Client: The target is a resolvase/invertase-type recombinase catalytic domain-containing protein from Clostridia.

Target sequence: MGQGKRAWIYCAIDAPEDRNGALKSQFKQLIDYGEQMGFELVGSSSDVGTTPLWNRNGFRHFIEAVQKEQIDVLLIVNRGRLSRSSMQLARFQILQESYDVDAYSPLEGKIEFGS

Starting minibinder: SLEEEARRKAIEFLELVKRLLKKYPEKSPEEIAKILAPYIRGLTKRMKREIRKQVLKLLWGEPSNLYVYVLYLTLEVVKREREERGEEEIEDDN

Consultant: All structures and outcomes here come from computed predictions, with nothing measured.

Client: What's the binding outcome of V68W?

Consultant: A predicted reduction. In binder helix 4, tryptophan lies against target Arg91 and Ile94 just as valine does. Some contacts appear elsewhere, but binder Leu59 and Glu62 lose their backbone hydrogen bonds to Arg91, suggesting that the bulky ring disturbs the neighbouring loop.

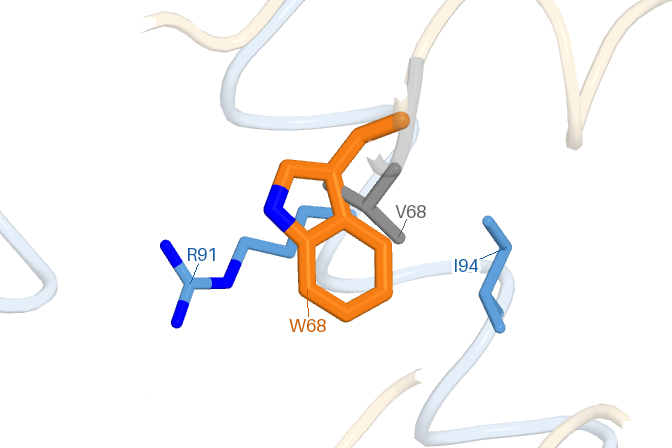
V68W near target Arg91 and Ile94, with the old side chain gray, the new one orange and target residues blue. These views use one predicted model apiece and draw its polar contacts as dashes; some don't hold up in repeat predictions, and the text doesn't count them.

Client: What would you expect from R49P?

Consultant: Expect weaker binding, likely. Arg49, in binder helix 3, forms a salt bridge with target Asp100 and a hydrogen bond to the backbone of Ser98. Proline, which can also strain a helix, makes no lasting contact, and the binder shifts position.

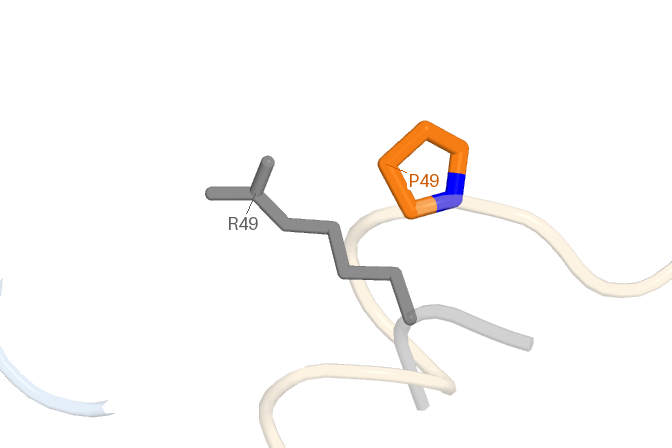
R49P, with the parent overlaid on the mutant's pose.

Client: Is R49K tolerated without loss of affinity?

Consultant: Yes, with predicted affinity about unchanged. Lysine loses the hydrogen bond but still touches target Ser98 and pairs with Asp100, so the charge probably matters more. The parent keeps Arg49.

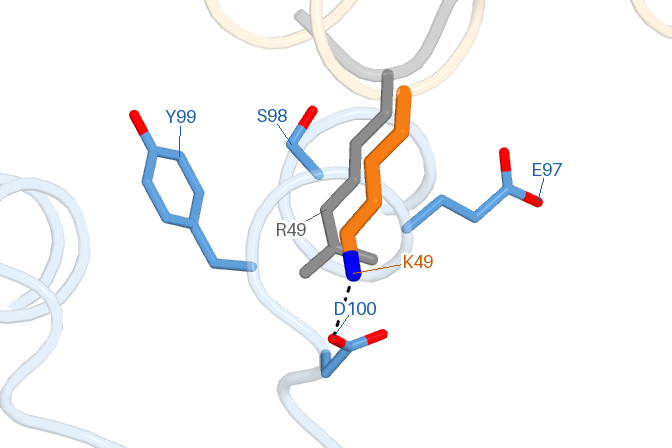
R49K beside target Ser98 and Asp100.

Client: What does L59Y do to binding?

Consultant: A large predicted reduction. Leu59, in the binder loop between helices 3 and 4, hydrogen-bonds to target Arg91 through its backbone. The mutant cannot be placed reliably on the target, which that backbone contact alone doesn't explain.

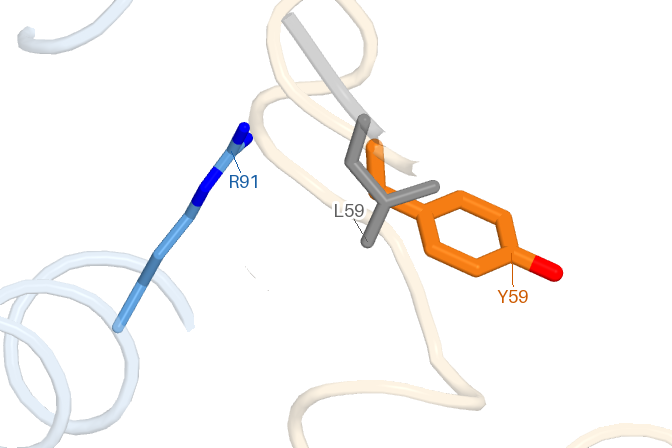
L59Y beside target Arg91.

Client: What should I expect from N65K?

Consultant: Expect much weaker binding. Asn65, in binder helix 4, rests against target Met87 and Gln88 and hydrogen-bonds to Arg91. With lysine, no convincing complex emerges, plausibly because its positive charge repels that arginine.

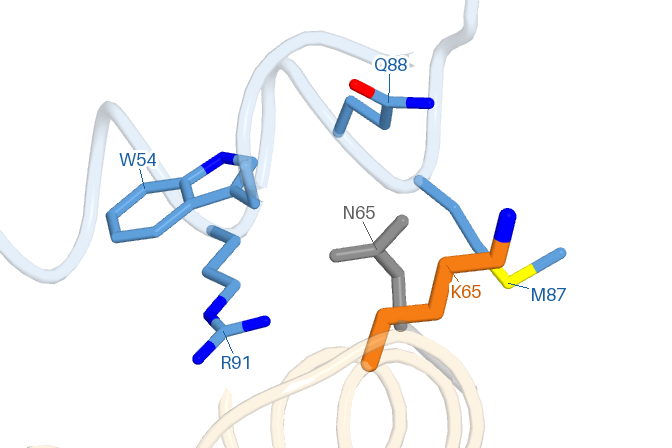
N65K among target Met87, Gln88 and Arg91.

Client: Is N65L tolerated?

Consultant: No, predicted affinity falls. Leucine touches target Met87, Gln88 and Arg91, but its side chain cannot replace asparagine's hydrogen bond. Binder Glu62 also loses its backbone bond to Arg91. Packing alone seems a poor substitute for a polar partner here.

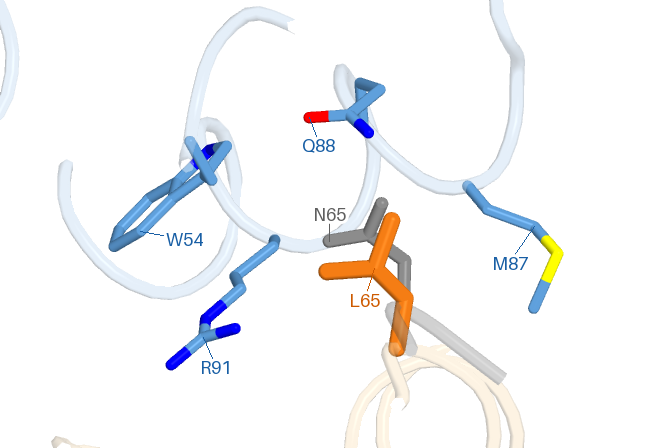
N65L with target Met87, Gln88 and Arg91.

Client: What's the outcome of L56I?

Consultant: A reduction in modelled binding. Leu56, in binder helix 3, nestles against target Ile94 and Leu95, whereas isoleucine reaches only Ile94. Both are hydrophobic, so branching closer to the backbone probably fits this patch less well.

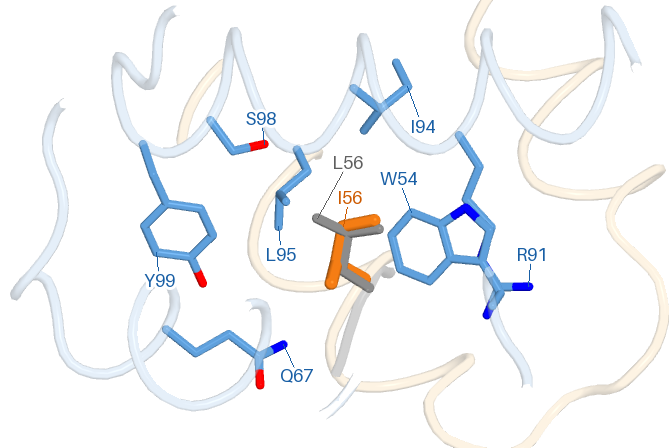
L56I facing target Ile94 and Leu95.

Client: What would you expect with R52E?

Consultant: Expect far weaker binding. Arg52, in binder helix 3, leans on target Ile94, and the mutant has no dependable bound arrangement. Glutamate offers less hydrocarbon for packing and may be repelled by nearby target Glu97.

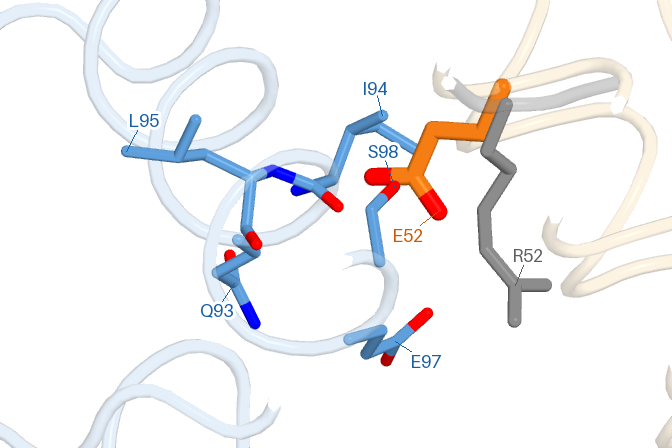
R52E overlaid on the parent's pose, near target Ile94 and Glu97.

Client: Can the binder take K53L without losing affinity?

Consultant: No, predicted affinity drops sharply. Lys53, in binder helix 3, forms a salt bridge with target Glu69 while lying along Ser98 and Tyr99. With leucine, the binder's placement becomes uncertain, perhaps because that charge pair is no longer possible.

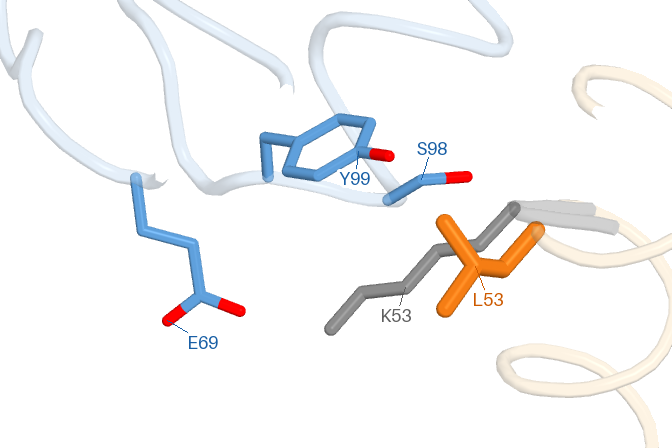
K53L near target Glu69, Ser98 and Tyr99.

Client: What's the binding outcome of R49M?

Consultant: A predicted reduction. Methionine only grazes target Glu97 and Ser98, giving up arginine's hydrogen bond and its salt bridge to Asp100. Binder Arg52 gains a bridge to Glu97, apparently too little to compensate. Alongside the lysine and proline mutants, this argues for a positive charge at 49.

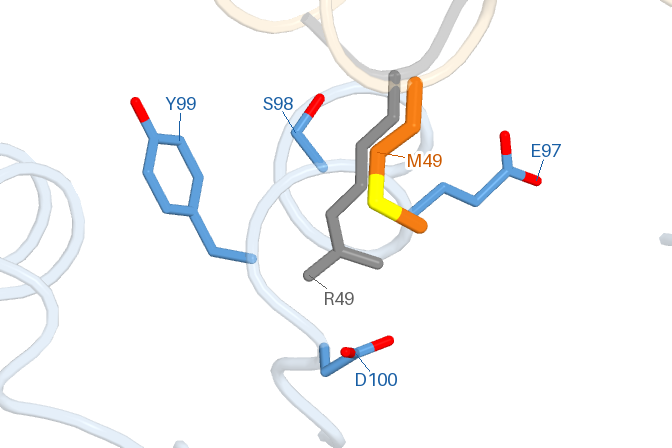
R49M near target Glu97, Ser98 and Asp100.

Client: What would you expect if N65D were applied?

Consultant: Expect stronger binding, probably. Aspartate keeps asparagine's contacts with target Met87 and Gln88, and now presses against Arg91 and forms a salt bridge with it. A similar shape with a complementary charge likely helps, and binder Arg52 also pairs with target Glu97. This mutant becomes the parent.

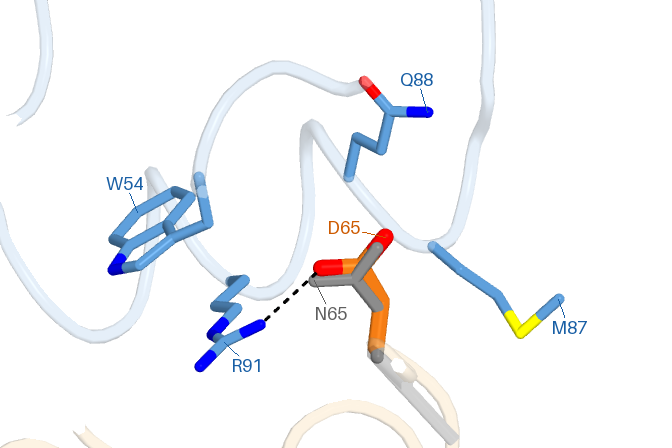
N65D beside target Met87, Gln88 and Arg91.

Client: Is K53Q tolerated without loss of affinity?

Consultant: No, a loss is predicted. Glutamine stays against target Ser98 and Tyr99 and adds a hydrogen bond to the Ser98 backbone. However, the salt bridge to target Glu69 disappears, as does the one from binder Arg52 to target Glu97. Neutral hydrogen bonding seems not to replace them.

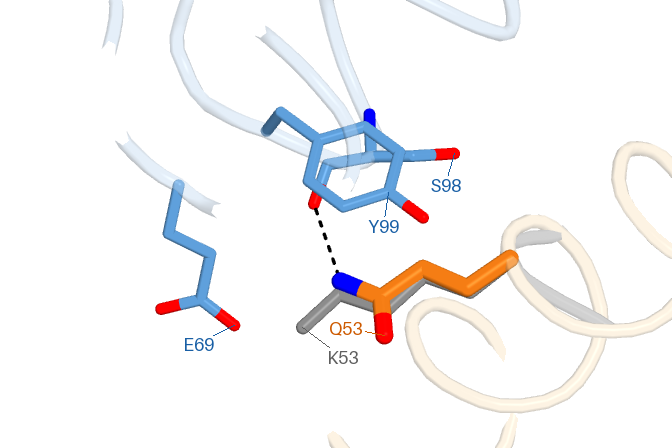
K53Q with target Glu69, Ser98 and Tyr99.

Client: What does D65T do to binding?

Consultant: A predicted improvement. Threonine trades the salt bridge with target Arg91 for a hydrogen bond and still touches Met87 and Arg91. Although some contacts go, the backbones of binder Leu56 and Gly61 gain hydrogen bonds to target Gln67 and Trp54, respectively. The benefit may come from those adjustments, and a negative charge at 65 appears dispensable. Thr65 is carried forward.

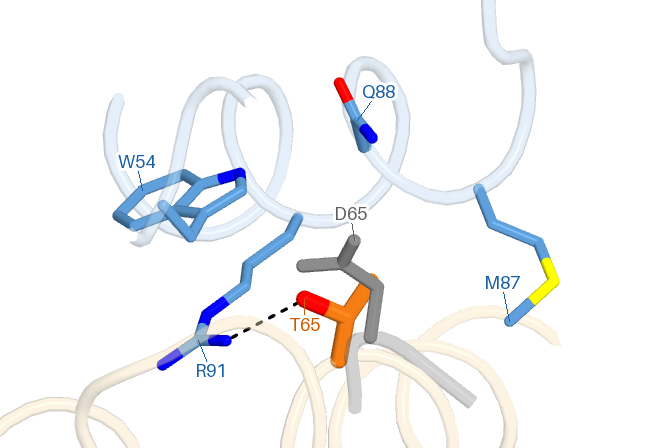
D65T among target Trp54, Met87, Gln88 and Arg91.

Client: What should I expect from L59E?

Consultant: Expect much weaker binding. Glutamate loses leucine's backbone bond to target Arg91 and finds no stable partner. The backbone bonds to target Gln67 and Trp54 vanish too, along with binder Trp60's contact with target Arg60. Since tyrosine also fares badly, leucine may help shape the loop.

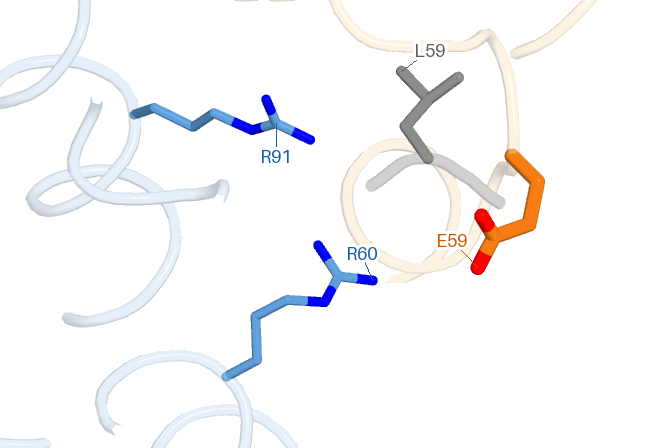
L59E near target Arg60 and Arg91.

Client: Is K53H tolerated?

Consultant: No, computed affinity falls steeply, and no trustworthy binding mode remains. Histidine is shorter than lysine and mostly uncharged, so it probably cannot lie along target Ser98 and Tyr99 while pairing with Glu69.

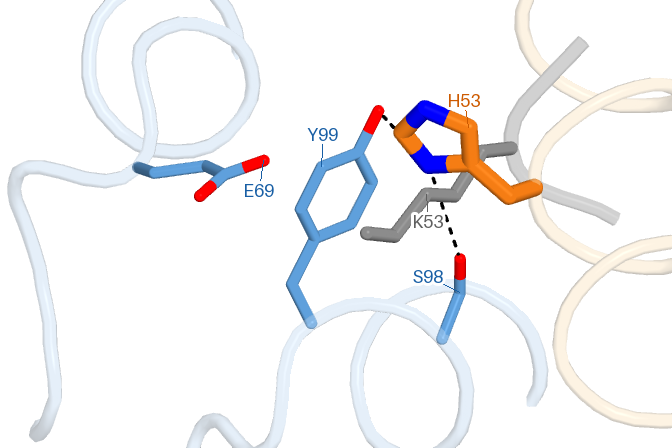
K53H beside target Glu69, Ser98 and Tyr99.

Client: What's the binding outcome of R52M?

Consultant: A predicted improvement. In this parent, Arg52 touches target Ile94 without a salt bridge to Glu97. Methionine fits against both, plausibly supplying flexible packing without an unpaired charge. Binder Trp60 gains contacts with target Asn55 and Phe59, though binder Glu62 loses its hold on target Trp54. Met52 joins the parent.

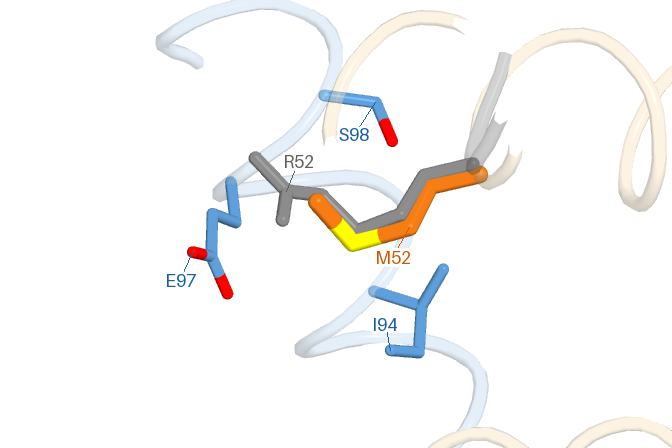
R52M facing target Ile94, Glu97 and Ser98.

Client: What would you expect from K53E?

Consultant: Expect far weaker binding. The mutant settles into no credible position on the target. Reversing the charge likely turns lysine's attraction to target Glu69 into repulsion, consistent with every other substitution tried here doing worse than lysine.

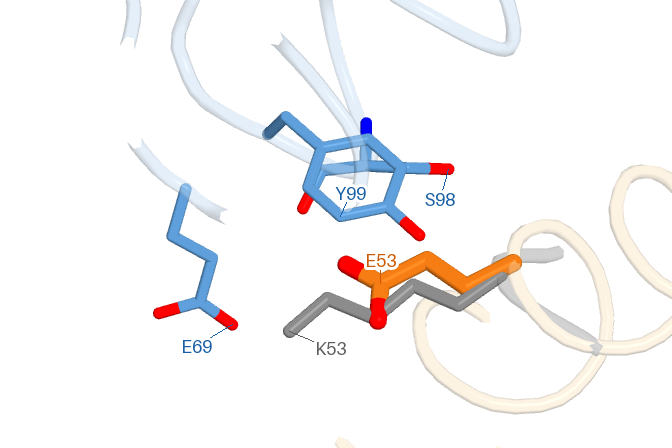
K53E overlaid on the parent's pose, near target Glu69, Ser98 and Tyr99.

Client: Is E62F tolerated without loss of affinity?

Consultant: No, a large loss is predicted. In the parent's loop, Glu62 sits against target Pro52 and Asn55, hydrogen-bonding to Gln88 and, through its own backbone, to Asn55. Phenylalanine merely brushes target Arg91, and binder Trp60 lets go of target Trp54 and Asn55. The nonpolar ring seems to unsettle the loop's polar network.

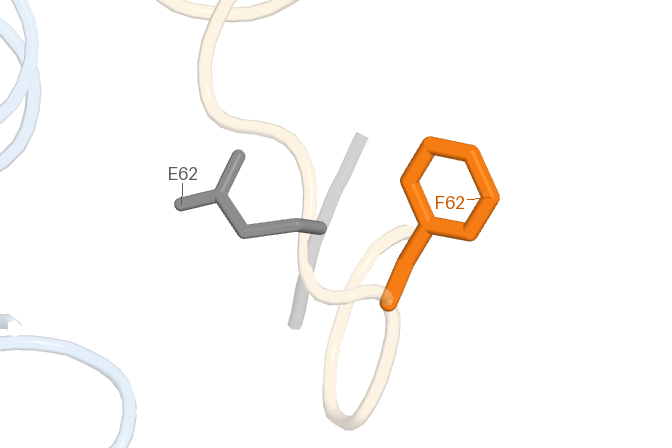
E62F, with the parent superimposed on the mutant's pose.

Client: Which design comes out best overall?

Consultant: The R52M/N65T mutant, which is predicted to bind far better than the starting design and has a confidently modelled interface.

Its sequence: SLEEEARRKAIEFLELVKRLLKKYPEKSPEEIAKILAPYIRGLTKRMKREIMKQVLKLLWGEPSTLYVYVLYLTLEVVKREREERGEEEIEDDN

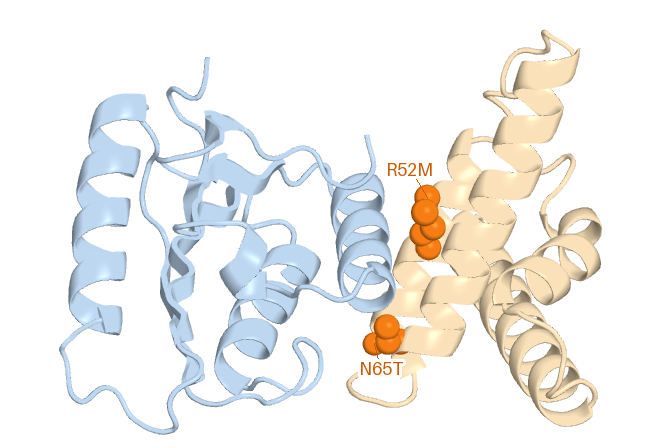
The whole complex, with the target pale blue, the binder pale orange and the R52M/N65T side chains as orange spheres.

Client: What does this target want from a binder?

Consultant: Along binder helix 3, the predictions favor positive charges beside hydrophobic packing. That means arginine or lysine at 49 for target Asp100, lysine at 53 for target Glu69, and Met52 and Leu56 against target Ile94. In helix 4, they favor a small polar residue at 65 that can bond to target Arg91, with threonine ahead of aspartate and aspartate ahead of asparagine, and compact valine over tryptophan at 68. Binder Tyr69 and Tyr72 cover the surface around target Ala90, though no mutant tests them.

In the loop, they favor keeping Leu59 and Glu62, which flank the untested Trp60 and Gly61 as these engage target Trp54. They disfavor removing the positive charge at 49 or 53, glutamate at 52, isoleucine at 56, lysine or leucine at 65, tyrosine or glutamate at 59, and phenylalanine at 62.